The target is the TrpR family protein YerC/YecD from Acidaminococcus, possibly a single domain of it: MCLDFLEDICTPNELKALSQRLEVAVRLHRGENYAKIVNDTGASSTTVSRVNRCLNYGAGGYRKVIPMLLEEGE

The starting design is an 87-residue minibinder: SNSEKARRLLLRLLRLVAKSGEAESEALTEAISEFRKVVSGGISKKEDKERVKEILKEIAKKHKFSPATQLFIELMINKIEDLIEEQ

The site is mostly helical. Binder helix 1 lies against a nonpolar stretch that includes target L15, L18, L22 and L69, helix 2 meets target I9 and E14, and helix 4 runs past target Y62 toward R21 and R50. All structures and binding outcomes here are computational estimates, and none has been measured. Each step swaps binder residues in the incumbent, the best design so far.

## Step 1: P67S

Binder P67, in helix 4, only grazes target G61, K64 and V65. What does serine do here?

Prediction: The ranking is essentially unchanged, and the incumbent stays. S67 brushes the same three residues, suggesting that little depends on the proline ring.

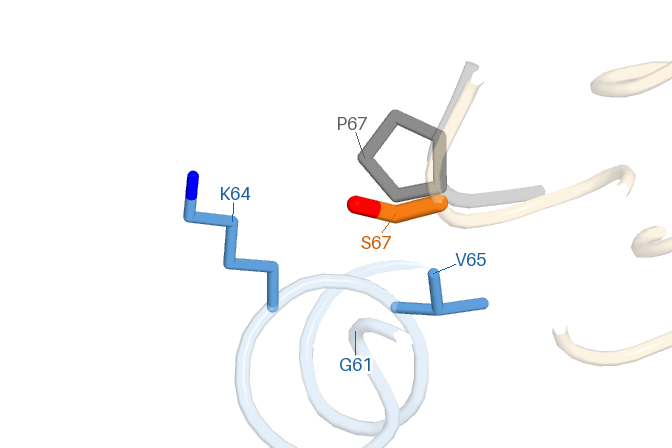
P67S near target G61, K64 and V65, with the old side chain gray, the new one orange and target residues blue. Only one of the repeated predictions is pictured each time, with dashes for its possible hydrogen bonds; a bond that most other predictions lack is treated as absent in the text.

## Step 2: L75Y and E85L

In binder helix 4, L75 rests against target R21 and Y62, and E85 forms a salt bridge with target R50. How do tyrosine and leucine fare?

Prediction: The pair ranks far worse and is dropped. No reliable complex emerges, so contacts cannot show whether the added bulk or the lost charge matters more.

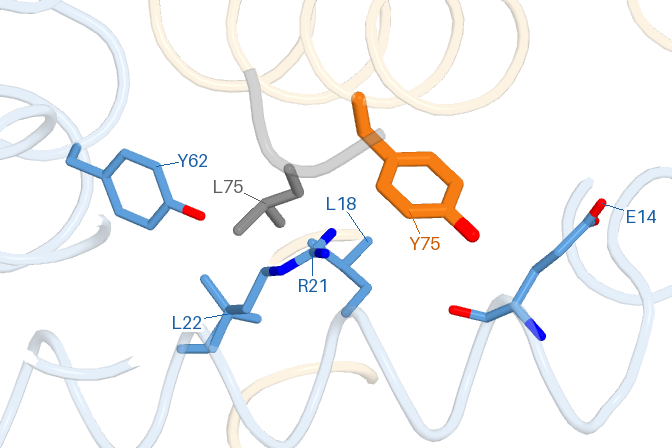
L75Y with target L18, R21, L22 and Y62.

## Step 3: E85L

What happens when only binder E85, the partner of target R50, becomes leucine?

Prediction: The calculation has no real preference, so E85 stays. Leucine lies against R50 without the salt bridge, which appears dispensable. That points to L75Y as the likely problem in step 2.

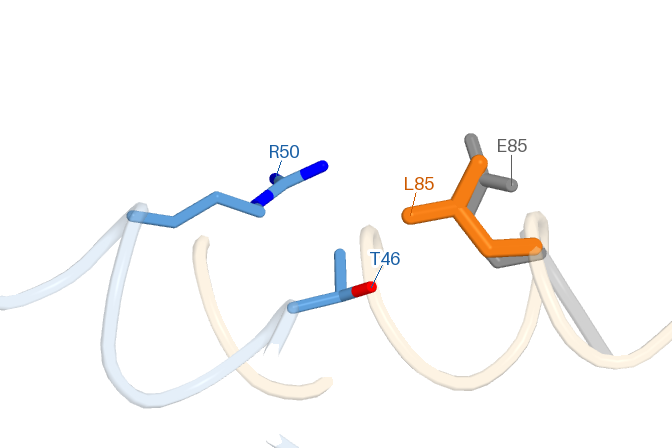
E85L beside target T46 and R50.

## Step 4: L13I and N78Y

Binder L13, in helix 1, touches target L22 and L69, while N78, in helix 4, hydrogen-bonds to target Y62. What follows from isoleucine and tyrosine?

Prediction: The calculation strongly disfavors the pair, and neither is kept. The binder's placement becomes uncertain. Earlier branching at 13 or a large ring at 78 could disturb the fit, but the two cannot be separated.

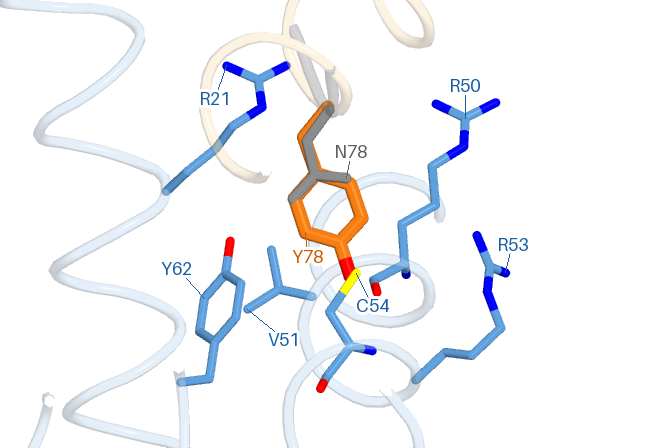
N78Y, laid onto the incumbent's pose, among target R21, R50, V51, C54 and Y62.

## Step 5: K79T

Binder K79, in helix 4, contacts target A17 and R21, bringing two positive charges close. How does threonine compare?

Prediction: K79T ranks better and enters the incumbent. T79 still touches R21, and relief of charge repulsion probably outweighs losing the A17 contact and, elsewhere, binder R36's hydrogen bond to the target I9 backbone.

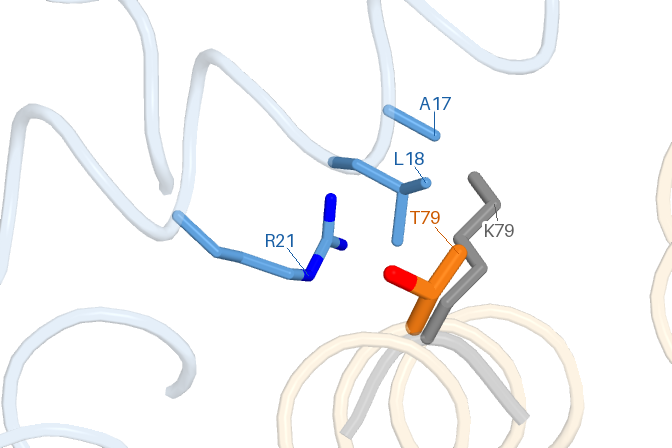
K79T with target A17, L18 and R21.

## Step 6: D82N

Binder D82, in helix 4, forms salt bridges with target R21 and R50 and a hydrogen bond with target T47. What does its neutral counterpart do?

Prediction: D82N ranks far worse and is set aside. Asparagine keeps the hydrogen bond but loses both salt bridges. Since the shape hardly changes, the negative charge between two arginines is very likely what counts.

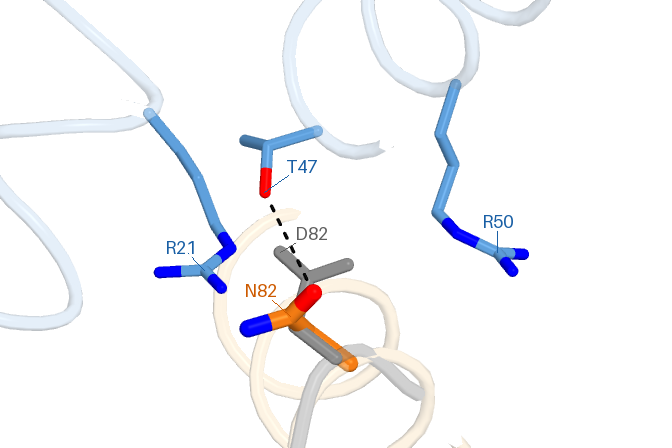
D82N among target R21, T47 and R50.

## Step 7: L71V

Binder L71, in helix 4, sits against target G61, Y62 and V65. What is the effect of a shorter side chain?

Prediction: The calculation favors L71V, which is carried forward. Valine reaches the same three residues. Elsewhere, binder L10 gains contact with target L22, and binder N78 loses its hydrogen bond to Y62. The helix may settle more comfortably, though the contacts give no clear explanation.

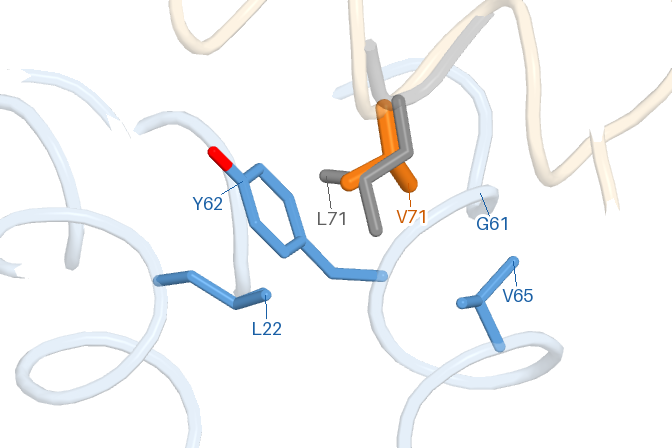
L71V against target G61, Y62 and V65.

## Step 8: E85D

Binder E85 pairs with target R50. Does the length of the acid matter?

Prediction: The two rank about level, and the incumbent stands. Aspartate keeps the salt bridge. Together with step 3, this suggests a tolerant position.

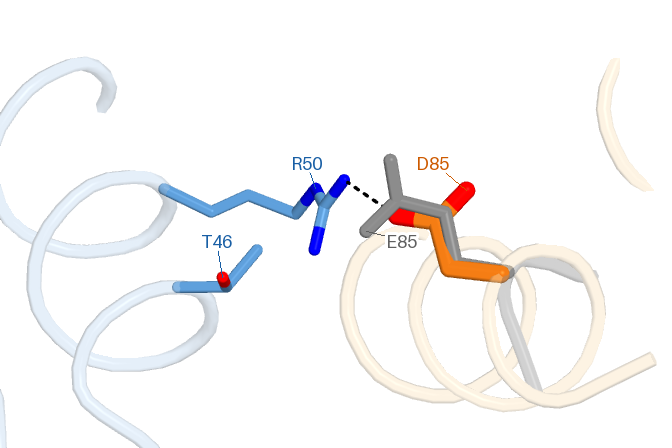
E85D near target T46 and R50.

## Step 9: L13Q and E74F

Binder L13 now touches target L22, and E74, in helix 4, leans on target Y62. How do glutamine and phenylalanine change things?

Prediction: This variant ranks worse and is not kept, although both residues reach further. Q13 adds target L69, and F74 adds target C54 and G58. Placing a polar amide among leucines may be costly, but neither swap is tested alone.

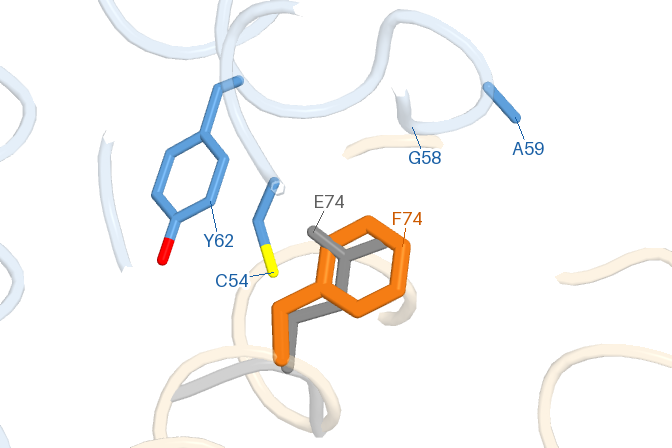
E74F with target C54, G58, A59 and Y62.

## Step 10: A23F and N78I

Binder A23, in a loop, touches target F5. Binder N78 now only skims target R21, R50, V51, C54 and Y62. What do two larger, nonpolar residues do?

Prediction: Together they rank better, and both join the incumbent. F23 contacts target I9 instead of F5, while I78 nestles against R21, R50, V51 and C54. Isoleucine plausibly fills a loosely occupied spot that the tyrosine of step 4 may have overfilled, though either swap could supply the gain.

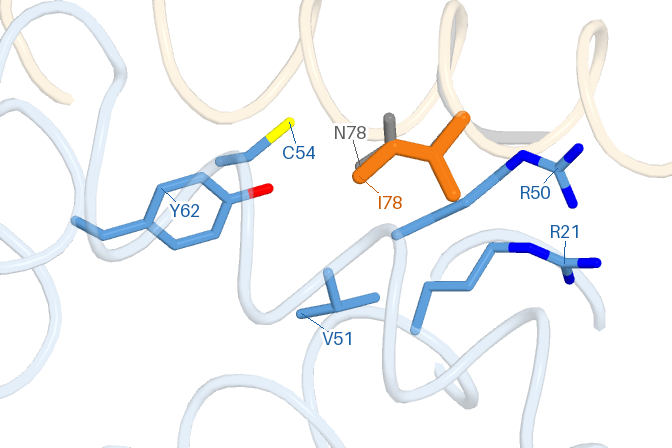
N78I among target R21, R50, V51, C54 and Y62.

## Step 11: L10F, L16Y and H63N

In binder helix 1, L10 meets target L15, L18, S19 and L22, and L16 meets target M68. Binder H63, in a loop, has no lasting target contact. How does this trio fare?

Prediction: It is favored by the calculation, and all three swaps are kept. F10 retains leucine's partners and adds target C10. Y16 spreads over target M68, L69 and E72, hydrogen-bonding to E72. N63 stays off the interface. The rings are the likelier contributors, but their shares are unknown.

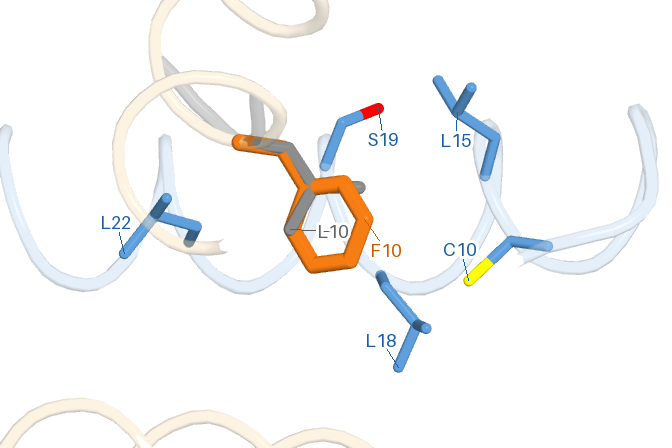
L10F with target C10, L15, L18, S19 and L22.

## Step 12: V39R

Binder V39, in helix 2, rests on target E14. What does arginine do beside this acid?

Prediction: V39R ranks worse, so valine remains. R39 hydrogen-bonds to the backbone of target N13 and touches E14 without forming a salt bridge. Binder R7 also loses its salt bridge to target E7. The long side chain may shift the binder without gaining a charge partner.

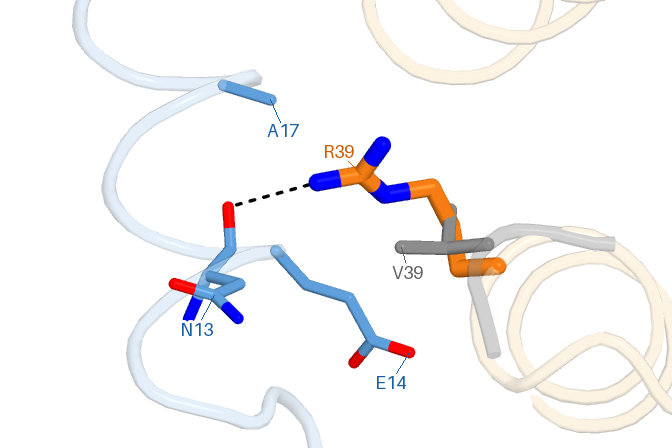
V39R beside target N13, E14 and A17.

## Step 13: L11A, L13M and L75E

Binder L11, in helix 1, contacts target L6 and E7, binder L13 contacts target L22, and binder L75 contacts target R21, L22 and Y62. What comes of changing all three leucines?

Prediction: The result ranks far worse and is discarded. A11 touches only target L3, and M13 adds target L69. E75 gains a salt bridge to R21 and a hydrogen bond to the L22 backbone but leaves Y62. Burying a charge may cost more than those bonds return, although the other swaps could contribute.

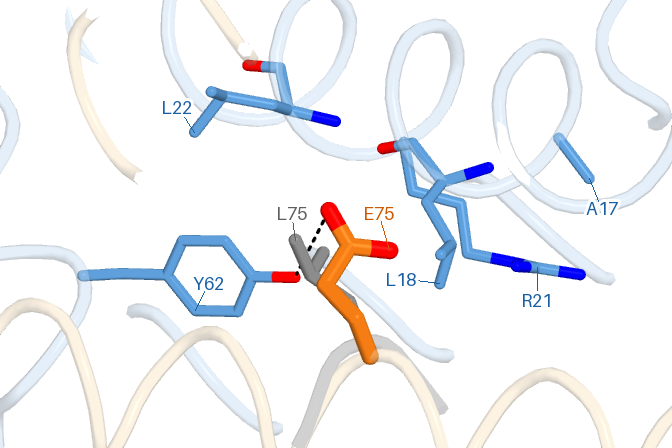
L75E among target L18, R21, L22 and Y62.

## Step 14: L75K

Binder L75 lies among target R21, L22 and Y62. How does lysine alone compare?

Prediction: It is heavily disfavored, with no dependable binding arrangement, and L75 stays. A positive charge in a largely nonpolar pocket, next to R21, is the probable cause.

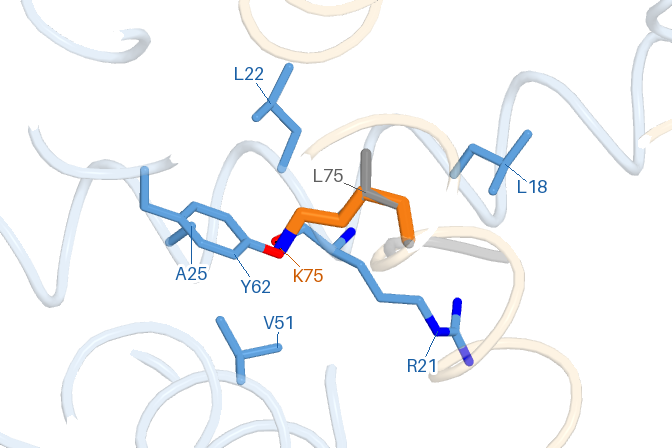
L75K with target L18, R21, L22, A25, V51 and Y62.

## Step 15: R7L, R15I and M76L

In binder helix 1, R7 forms a salt bridge with target E7 and touches target L15, while R15 grazes target L3, L6 and E72. Binder M76, in helix 4, contacts target L18. What do these swaps do together?

Prediction: They rank worse, and none is retained. L7 keeps L15 but loses the salt bridge, I15 makes no consistent contact, and L76 keeps L18. Binder Y16 also loses its hold on E72. The missing polar bonds may explain the drop, but no single swap can be blamed.

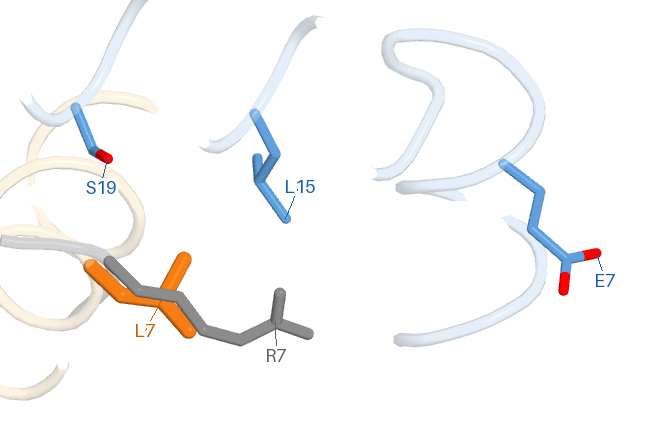
R7L near target E7, L15 and S19.

## Step 16: I32V and L75F

Binder I32, in helix 2, just brushes target I9, and binder L75 touches target R21, L22 and Y62. What if one shrinks and the other grows?

Prediction: The calculation ranks the pair far worse, leaving the incumbent in place. V32 settles against I9, and F75 adds target A25, but binder R7, F10 and L11 all lose contacts. The ring may wedge the partners out of position, consistent with tyrosine in step 2, though I32V is not tested separately.

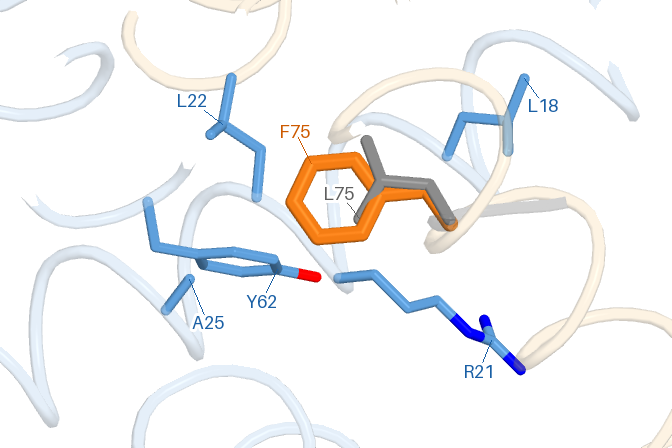
L75F with target L18, R21, L22, A25 and Y62.

## Step 17: F10M and F23W

Binder F10 touches target C10, L15, L18, S19 and L22, and binder F23 touches target I9. How do methionine and tryptophan compare?

Prediction: The pair is disfavored, and both phenylalanines stay. M10 loses C10, W23 adds target F5, and binder R7's salt bridge disappears. Methionine may fill the site less fully than a ring, but the tryptophan could also be responsible.

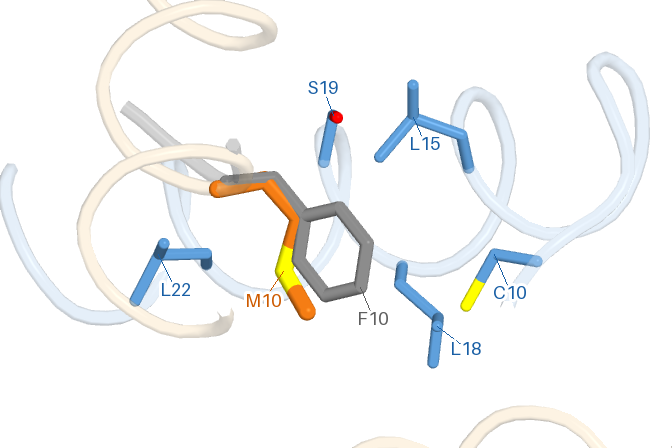
F10M among target C10, L15, L18, S19 and L22.

## Step 18: A68L, L75F and D82N

Along binder helix 4, A68 grazes target V65, L75 meets target R21, L22 and Y62, and D82 bonds with target R21, R50 and T47. What is the combined effect?

Prediction: This design ranks far worse, yields no trustworthy complex and is dropped. D82N was already strongly disfavored alone, and L75F was part of a large drop, so little can be learned about A68L.

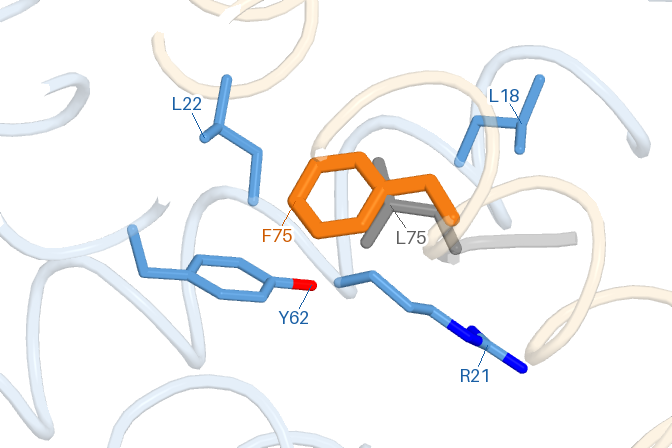
L75F beside target L18, R21, L22 and Y62.

## Step 19: F10Y

Binder F10 is surrounded by target C10, L15, L18, S19 and L22. What difference does one hydroxyl make?

Prediction: F10Y ranks worse, so phenylalanine is kept. Y10 loses C10 and L22, and binder R7 and L11 both lose target E7. The polar tip probably fits poorly in this mostly nonpolar pocket.

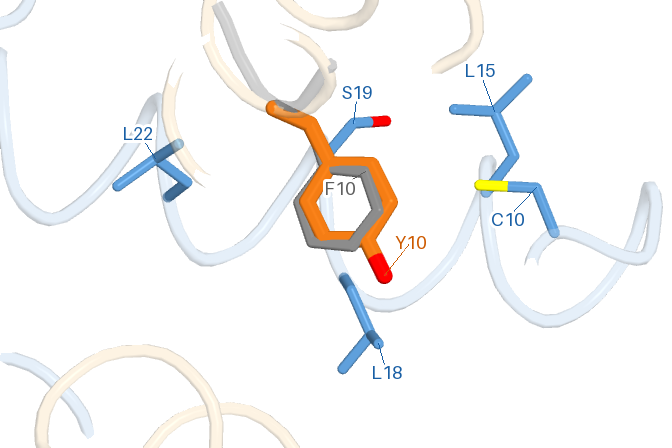
F10Y with target C10, L15, L18, S19 and L22.

## What the target wants

The best design overall is the incumbent from step 11: SNSEKARRLFLRLLRYVAKSGEFESEALTEAISEFRKVVSGGISKKEDKERVKEILKEIAKKNKFSPATQVFIELMIITIEDLIEEQ

It carries L10F, L16Y, A23F, H63N, L71V, N78I and K79T. It ranks far better than the starting design, and its interface is predicted with confidence.

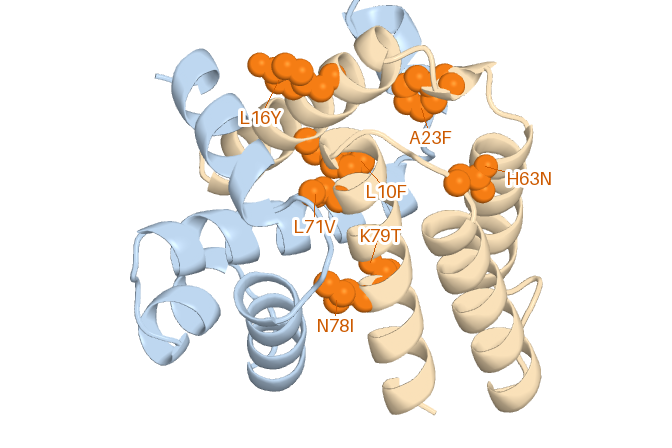
The whole final complex, with the target pale blue, the binder pale orange and side chains that differ from the start as orange spheres.

The predictions favor a closely fitted nonpolar core. Binder position 75 suits leucine, against target R21, L22 and Y62: every variant with a ring or a charge there ranks far worse, though only lysine is tested alone. Binder position 10 suits phenylalanine among the target's leucines, without tyrosine's hydroxyl, and position 71 prefers valine to leucine. Binder Y16, F23 and I78 extend the packing, but their support comes from combined swaps, as does the case for keeping L13.

Around target R21 and R50, the predictions favor an acid at binder position 82 and neutral threonine over lysine at 79. Binder positions 67 and 85 tolerate the changes tried. The things to avoid are positive charge beside target R21, neutralizing binder D82, arginine at binder position 39, and bulk or charge at 75, even when it brings new contacts.